# A nanobody against the penicillinase repressor

This site on the penicillinase repressor, a bacterial DNA-binding protein, posed a problem of mixed chemistry. Its helices presented arginines and lysines, its loops carried glutamates, and its strands exposed aromatic and aliphatic side chains. A single-domain antibody had to accommodate both signs of charge as well as nonpolar surface.

Target sequence: MNKTENITDSEIIVMKVIWKKERCTAAKIIAEVSKNSDWHFRTIKTLLRNLVKKEVVGYDIDEHDSRIYHYFPLISEEDYLRQERENFTDLYYDGNVGAVVAGFLKDTKLSKYELQDLKRILNNCLGGEKSKNE

Starting nanobody: QVQLVETGGGLVQPGGSLRLSCTASGFTFSYHYMHWVRQAPGKGLEWLSGILTSGKYTFYADSVKGRFTISRDNAKNTLYLQMNSLQPDDTAVYFCAKNVWDDDETNQLYWGQGTQVTVSS

A model of the two together, with the target as the first chain:
Amino acid sequence: MNKTENITDSEIIVMKVIWKKERCTAAKIIAEVSKNSDWHFRTIKTLLRNLVKKEVVGYDIDEHDSRIYHYFPLISEEDYLRQERENFTDLYYDGNVGAVVAGFLKDTKLSKYELQDLKRILNNCLGGEKSKNE
Amino acid sequence: QVQLVETGGGLVQPGGSLRLSCTASGFTFSYHYMHWVRQAPGKGLEWLSGILTSGKYTFYADSVKGRFTISRDNAKNTLYLQMNSLQPDDTAVYFCAKNVWDDDETNQLYWGQGTQVTVSS
């Protein structure tokens, strides 16, 4: 993802609503975003327009009322987040996923329960892969 | 001033094909989502298809999906609609349209004069 096509911090708030709803009107987007922000509706519409210009959000028009636009994502949240993880890992850690995980662990105080969950996740990855047959 | 000029309509038999063209001027065509809409006699405006600025993403109403293909040529400021397997209920005036981004809550389309498509046996 290049810099001119990146979703900004403000835009991601709107984008998350669109990923969750999968198909929704501007009114529903404004209502949902307004639950956790004090943004004016015009700000929300500007962010939505930017997402459309970036081609990460598309829309179609209601077949019987041309004033109603139905917005939907053009990229999946999974694909977007995977790209963001890869870009971050490549740019700052030279592609070393283990270094990224180690860095988060150094800076984060995890409870014993959280560490057990991480251990379980790592064990599942090792037990499920058989990548050592190699 | 924005102008959208549709051409390519005409009379065709059921099962036939037509290709509509829309030449745009007065705005930066490549910055705008473009649409095809139609209006049958005595009916309201029906949205048919849309295409993003790059032309990579296209969308269709269920009534035309699989039969109609939208495309654009940004170098020529031209929008196209290939219509195949036409049926009598496709008879309408066909318009190309662009959205108007304004500050109020209403979305609006600007459309041209239209081109008549008539499908009859």
């Amino acid at each position: 993802m290049n810099k001119t096509e990146n979703i900004t911090d403000s835009e991601i708030i709107v984008m998350k609503v669109i990923w969750k709803k999968e198909r929704c009107t501007a009114a529903k987007i404004i209502a949902e975003v307004s639950k956790n922000s004090d943004w004016h509706f015009r700000t929300i519409k500007t962010l939505l327009r930017n997402l459309v210009k970036k081609e990460v959000v598309g829309y179609d028009i209601d077949e019987h009322d041309s004033r109603i636009y139905h917005y939907f994502p053009l990229i999946s949240e999974e694909d977007y987040l995977r790209q963001e993880r890869e870009n971050f890992t490549d740019l700052y850690y030279d592609g070393n996923v283990g270094a990224v995980v180690a860095g988060f662990l150094k800076d984060t105080k995890l409870s014993k329960y959280e560490l057990q969950d991480l251990k379980r996740i790592l064990n599942n990855c090792l037990g499920g892969e058989k990548s050592k047959n190699e | 001033q924005v102008q959208l000029v549709e051409t390519g309509g005409g009379l065709v038999q059921p099962g036939g094909s037509l290709r509509l063209s829309c030449t745009a001027s007065g705005f930066t065509f490549s910055y705008h989502y473009m649409h095809w809409v139609r209006q049958a006699p005595g009916k309201g405006l029906e949205w048919l298809s849309g295409i993003l600025t790059s032309g990579k993403y296209t969308f269709y109403a269920d009534s035309v999906k699989g039969r109609f293909t939208i495309s654009r040529d940004n170098a020529k400021n031209t929008l196209y609609l290939q219509m195949n397997s036409l049926q009598p209920d496709d008879t309408a005036v066909y318009f190309c349209a662009k959205n108007v981004w304004d500050d109020d809550e209403t979305n609006q389309l600007y459309w041209g004069q239209g081109t008549q498509v008539t499908v009859s046996s």

All structures, and all judgments of whether a change helped, hurt or preserved binding, were computed rather than measured. Residues are numbered sequentially along each chain, not by an antibody scheme. Every change was made in the binder, on the running best.

## Glu105Asp + Gln108Ser

Carrying Glu105Asp + Gln108Ser, the binder was predicted to roughly match the starting design, which remained the running best. In CDR3, Glu105 had rested against target Phe41, whereas Asp105 made a backbone hydrogen bond to target Lys45. Position 108 only grazed target Tyr69 in either form. One modest contact seemed to have replaced another.

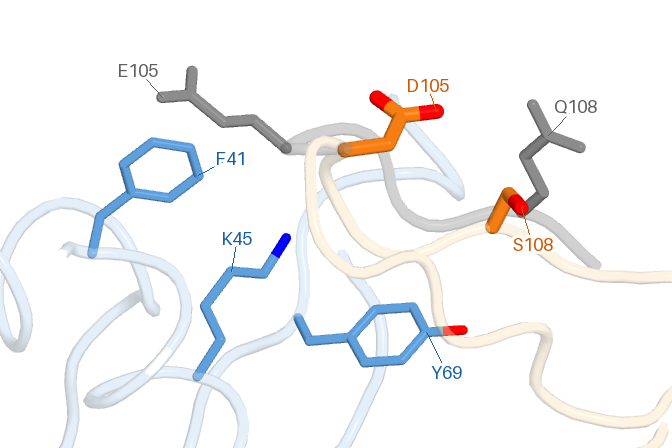
Glu105Asp + Gln108Ser, with old side chains in gray, new ones in orange, and target Phe41, Lys45 and Tyr69 in blue. In every panel, a dashed line is a polar contact in that particular model; the text goes by what most predictions agree on, which may be fewer bonds.

## Leu52Asp + Tyr57Ala

Leu52Asp + Tyr57Ala was expected to weaken the complex. Both original CDR2 residues had lain against target Glu55 and Leu74, and the variant could not be placed reliably. Lost nonpolar surface and a new carboxylate near Glu55 were both plausible causes.

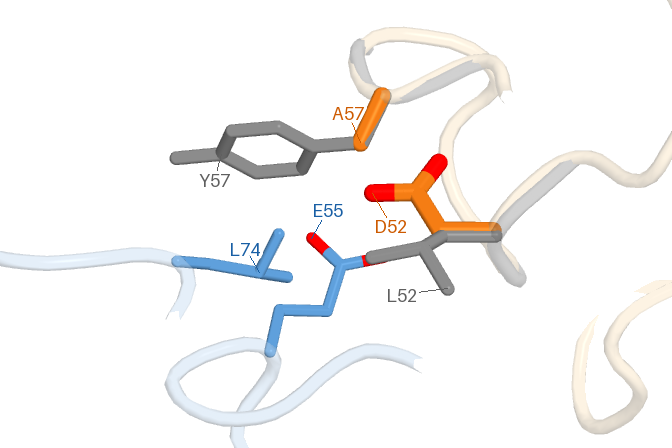
Leu52Asp + Tyr57Ala laid onto the earlier design's pose, beside target Glu55 and Leu74.

## Trp101Tyr + Leu109Met

Under Trp101Tyr + Leu109Met, the modelled interface became weaker. In CDR3, Trp101 had leaned on target Arg49 and Leu109 on target Ile61. No dependable arrangement emerged for the variant. A smaller ring and a more flexible chain may have fitted less well, though neither change was tested alone.

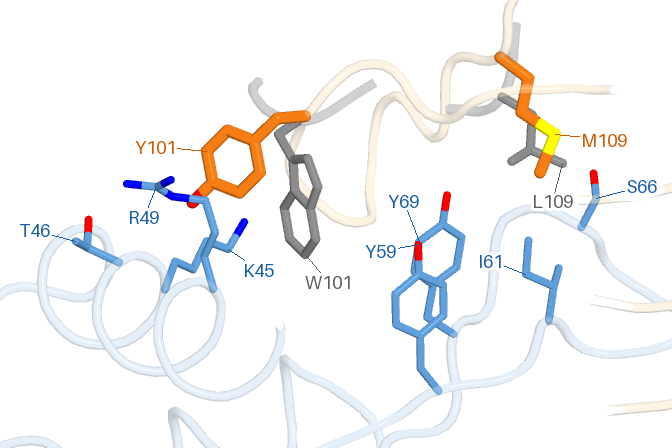
Trp101Tyr + Leu109Met among target residues including Arg49, Tyr59, Ile61 and Tyr69.

## Glu105Gly + Asn107Pro

With Glu105Gly + Asn107Pro, predicted affinity improved greatly, and the variant became the running best. Gly105 gave up the contact with target Phe41 and only brushed Lys45, while Pro107 sat against target Tyr69 as asparagine had. Elsewhere, binder Asp104 gained a salt bridge to target Arg42, and binder Glu46 and Ser63 engaged target Glu63. Binder Ser54 lost its hydrogen bonds to target Glu55.

Proline restricts the backbone and glycine permits unusual turns, so the pair may have settled CDR3 into a better shape.

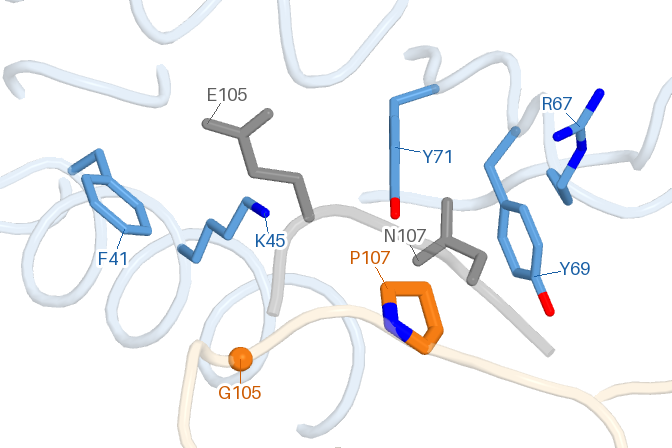
Glu105Gly + Asn107Pro with target Phe41, Lys45, Arg67, Tyr69 and Tyr71.

## His35Leu

When the binder took on His35Leu, the predicted result was a large loss of binding. His35 in CDR1 had both touched and hydrogen-bonded to target Tyr59, and the variant found no convincing position. Leucine cannot form that bond, which suggested that nonpolar bulk alone was insufficient here.

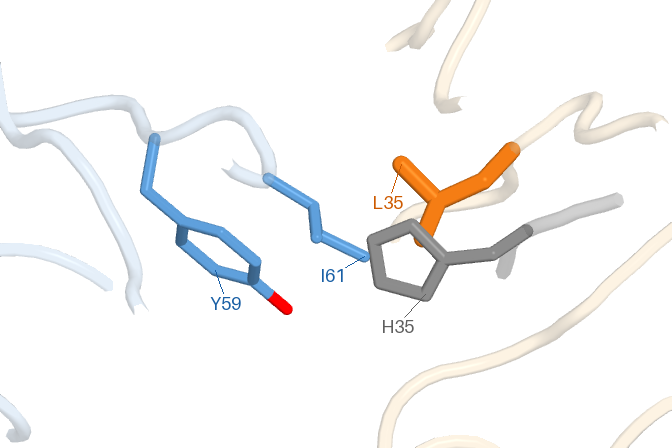
His35Leu beside target Tyr59 and Ile61.

## Leu52Lys

For Leu52Lys, the computed consequence was much worse binding. Leu52 had rested against target Glu55, so lysine might have offered a salt bridge, but the complex could not be modelled with confidence. Since aspartate had also appeared in a weaker variant, this position probably suited a compact nonpolar side chain better than either charge.

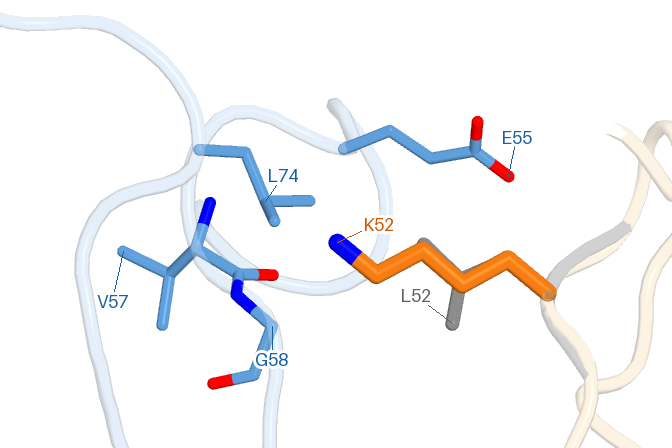
Leu52Lys laid onto the earlier design's pose, near target Glu55, Val57, Gly58 and Leu74.

## Tyr33Asp + Asn99Leu

Carrying Tyr33Asp + Asn99Leu, the binder formed a far weaker predicted interaction than the running best. Tyr33 in CDR1 had covered target Val52, Glu55 and Tyr59 and hydrogen-bonded to the Val52 backbone. Asn99 in CDR3 had hydrogen-bonded to target Tyr59 and Tyr69. The variant lacked a trustworthy structure, and the loss could not be assigned to either change.

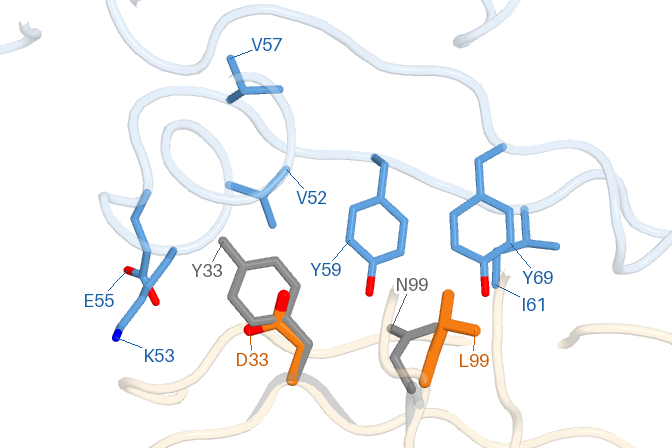
Tyr33Asp + Asn99Leu laid onto the earlier design's pose, with target residues including Val52, Glu55, Tyr59 and Tyr69.

## Gly105His

Gly105His was expected to leave the strength of the complex about unchanged, and was not kept. Where glycine had skimmed target Lys45, histidine lay against Lys45 and Thr46 and hydrogen-bonded to target Thr46 and Arg49. The cost of ordering the side chain and displacing water may have offset these contacts.

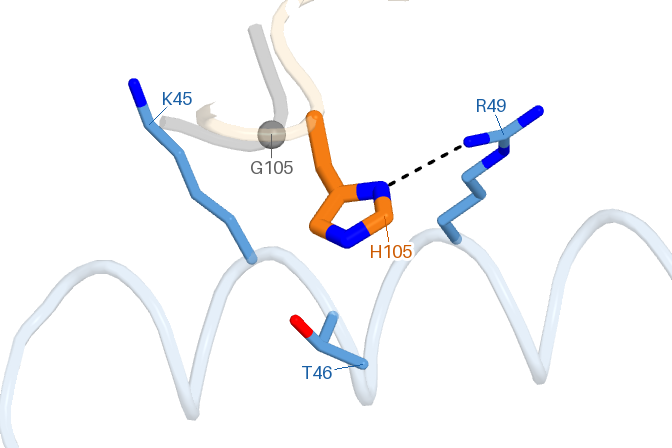
Gly105His beside target Lys45, Thr46 and Arg49.

## Tyr33Val + Thr106Val

Under Tyr33Val + Thr106Val, the interface was predicted to weaken. Val33 retained contact with target Tyr59 but not Val52 or Glu55. In CDR3, position 106 exchanged a hydrogen bond to target Lys45 for contact with target Arg67. Binder Ser54 and Tyr57 gained contacts with target Glu55, evidently too little to compensate. Losing the threonine hydroxyl may have mattered, but that change was not isolated.

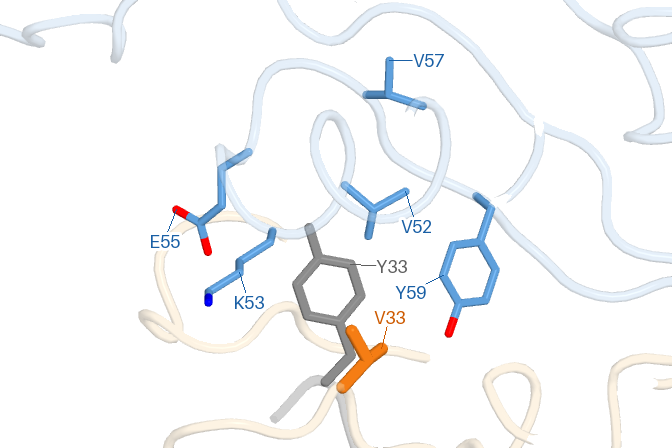
Tyr33Val with target Val52, Lys53, Glu55, Val57 and Tyr59.

## Tyr31Asp + Gln108Ser

With Tyr31Asp + Gln108Ser, predicted affinity rose above the running best, and both changes were carried forward. Position 31 in CDR1 had no lasting target contact before or after, and position 108 stayed at the fringe of target Tyr69. The contacts did not explain the gain.

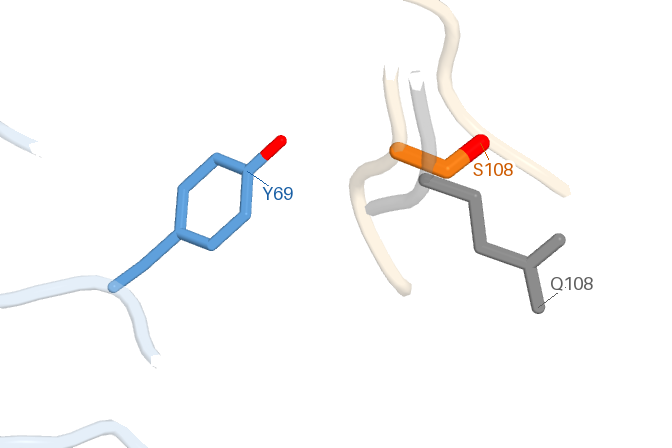
Gln108Ser beside target Tyr69.

## Trp101Glu

Once the binder took on Trp101Glu, the result was a large computed loss of binding. Tryptophan had covered target Arg49 and Val52. Glutamate formed a salt bridge with Arg49 but surrendered that packing, and binder Asp104 lost its bridge to target Arg42. A broad ring along the helix was apparently worth more than charge pairing.

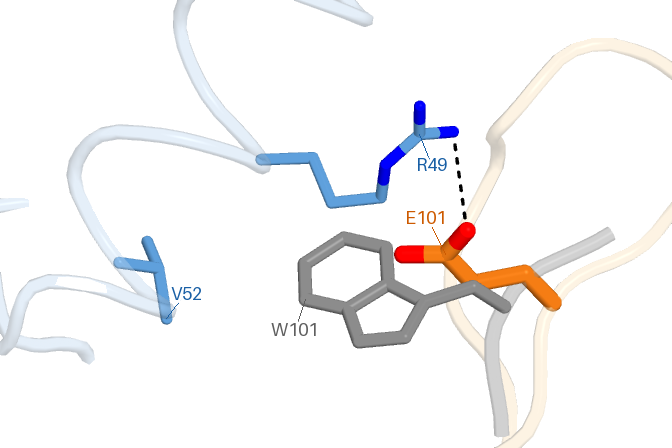
Trp101Glu beside target Arg49 and Val52.

## Pro107Val + Ser108Asn

For Pro107Val + Ser108Asn, the prediction was that binding worsened. Val107 reached target Tyr59 as well as Tyr69, while position 108 remained marginal. However, binder Asn99 lost its hydrogen bond to target Tyr59, and binder Asp104 its salt bridge to target Arg42. Those losses fitted the idea that proline organized the surrounding loop.

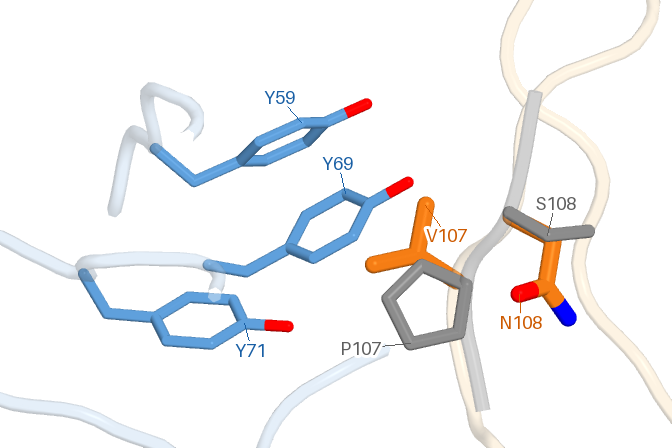
Pro107Val + Ser108Asn with target Tyr59, Tyr69 and Tyr71.

## Tyr33Asp

Carrying Tyr33Asp alone, the binder formed a stronger predicted interaction and became the running best. Aspartate relinquished target Val52 and Glu55 but stayed against target Tyr59 and hydrogen-bonded to it. Binder His35 now reached target Ile61, binder Leu52 met Tyr59, and binder Ser54 regained a backbone hydrogen bond to Glu55.

A short hydrogen-bond acceptor may have let its neighbours settle closer while supplying a bond that valine could not.

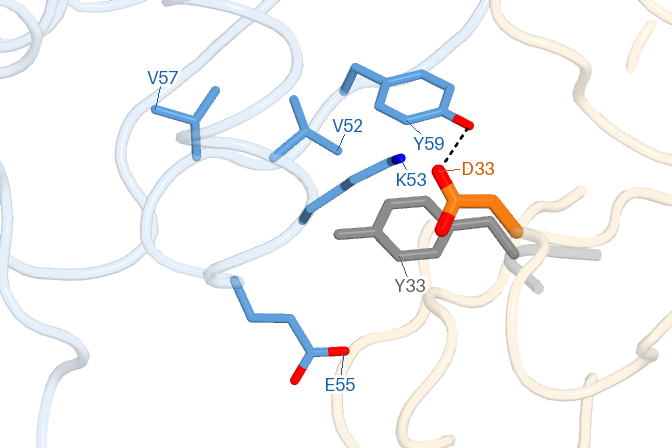
Tyr33Asp with target Val52, Lys53, Glu55, Val57 and Tyr59.

## Tyr57Thr + Asn99Leu

Tyr57Thr + Asn99Leu was expected to weaken the complex. Thr57 still touched target Leu74 but replaced packing against target Glu55 with a hydrogen bond. Leu99 stayed against target Tyr69 without asparagine's hydrogen bonds, and binder His35 lost contact with target Ile61. Either the missing ring or the missing amide could have contributed.

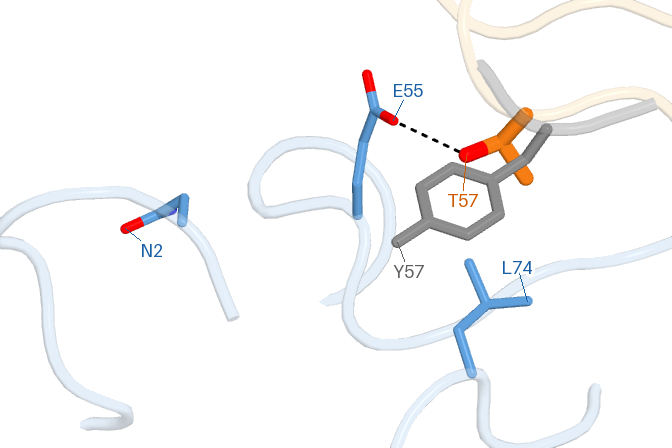
Tyr57Thr with target Asn2, Glu55 and Leu74.

## Gly105Asp

Under Gly105Asp, the modelled interface became neither clearly stronger nor weaker, so glycine stayed. Aspartate lay against target Lys45, Thr46 and Arg49, with a hydrogen bond to Thr46 and a salt bridge to Arg49. As with histidine, richer contacts than glycine's brought no net benefit, perhaps because water already satisfied these polar groups.

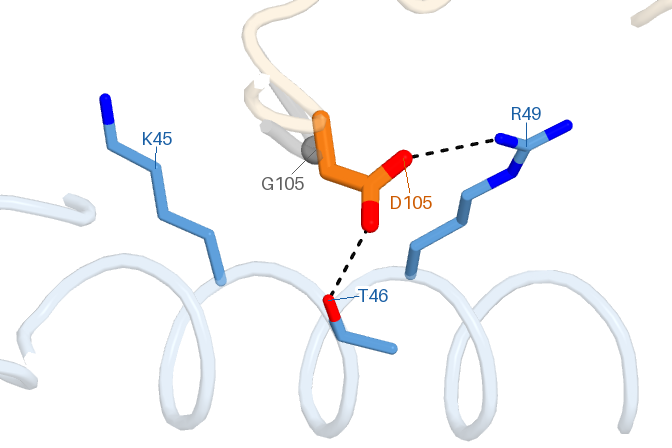
Gly105Asp beside target Lys45, Thr46 and Arg49.

## Thr53Ala + Asn99Leu

With Thr53Ala + Asn99Leu, predicted affinity fell far below the running best, and the binder's placement became uncertain. Thr53 in CDR2 had hydrogen-bonded to target Glu55, and Asn99 to target Tyr59 and Tyr69. Neither replacement could make those side-chain bonds, a likely source of the loss.

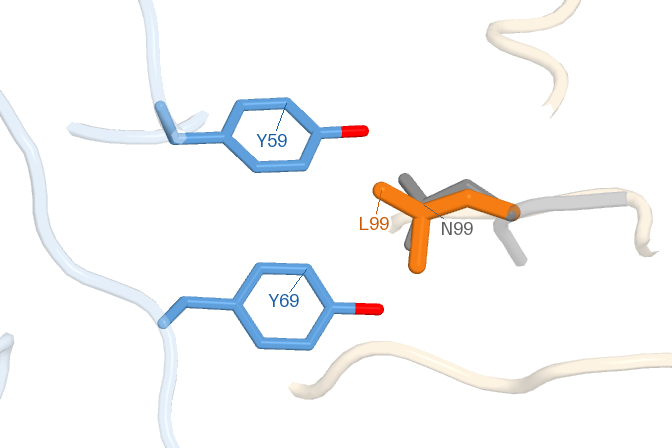
Asn99Leu, from the variant laid onto the earlier design's pose, beside target Tyr59 and Tyr69.

## His32Tyr

When the binder took on His32Tyr, predicted binding hardly changed, and histidine was retained. Neither side chain at this CDR1 position made sustained contact with the target, consistent with a minor role.

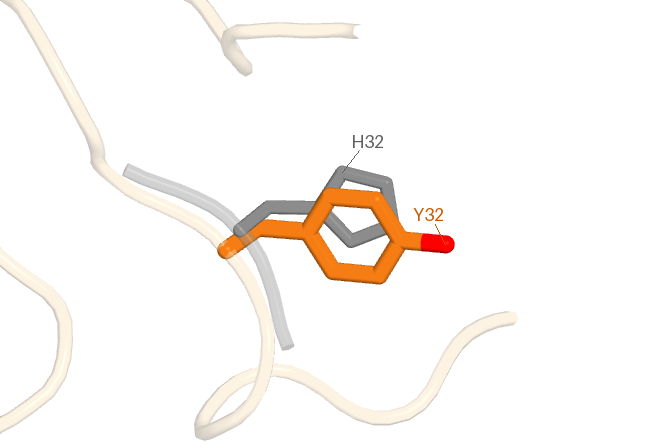
His32Tyr, with no target residue close enough to be drawn.

## Asn99Leu

For Asn99Leu alone, computed binding held, and the change was not adopted. Leucine replaced the hydrogen bonds to target Tyr59 and Tyr69 with packing against both, although binder His35 lost contact with target Ile61.

This pointed to Tyr57Thr and Thr53Ala, alone or in combination with leucine, as the costly changes in their variants. The binder also now tolerated Asp33 with Leu99, a pair that had fared very poorly before Tyr31Asp + Gln108Ser was adopted. The contacts offered no explanation for that difference.

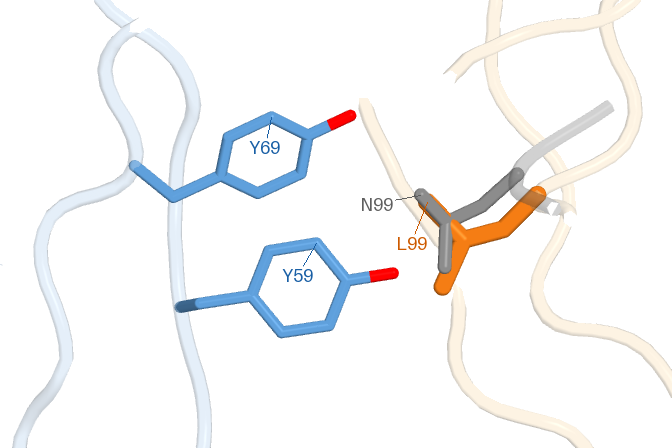
Asn99Leu beside target Tyr59 and Tyr69.

## Tyr31Asp + Tyr33Asp + Glu105Gly + Asn107Pro + Gln108Ser

The best design overall carried these changes. Its interface was modelled with confidence, and its predicted binding was far better than that of the start.

Final sequence: QVQLVETGGGLVQPGGSLRLSCTASGFTFSDHDMHWVRQAPGKGLEWLSGILTSGKYTFYADSVKGRFTISRDNAKNTLYLQMNSLQPDDTAVYFCAKNVWDDDGTPSLYWGQGTQVTVSS

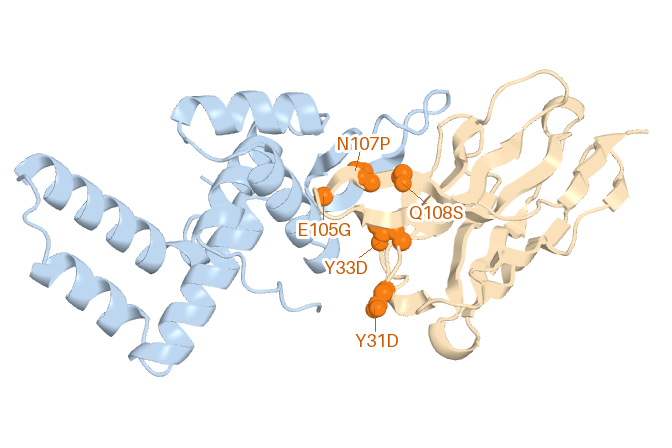
The whole final complex, with the target in pale blue, the binder in pale orange, and side chains that differ from the start as orange spheres.

## What the predictions favored

Around target Tyr59, the predictions favored hydrogen-bonding side chains: aspartate at binder position 33 and histidine at 35. Position 99 accepted asparagine or leucine in the final background. Around target Glu55 and Leu74, they favored a nonpolar Leu52 in the binder and, on evidence from paired changes, a hydroxyl at 53 and an aromatic ring at 57.

In CDR3, they favored Trp101 across target Arg49 and Val52, and probably Pro107 against target Tyr69, in a loop that let binder Asp104 reach target Arg42. Binder positions 32 and 105 were permissive. Binder Trp47 and Phe59 also lay against the target's strands but were never varied.

The changes to avoid were a charge at binder position 52, leucine at 35, and trading the ring at 101 for a salt bridge. Added contacts did not guarantee better predicted binding, and a change from a losing pair could still be favored when tried alone on a later design.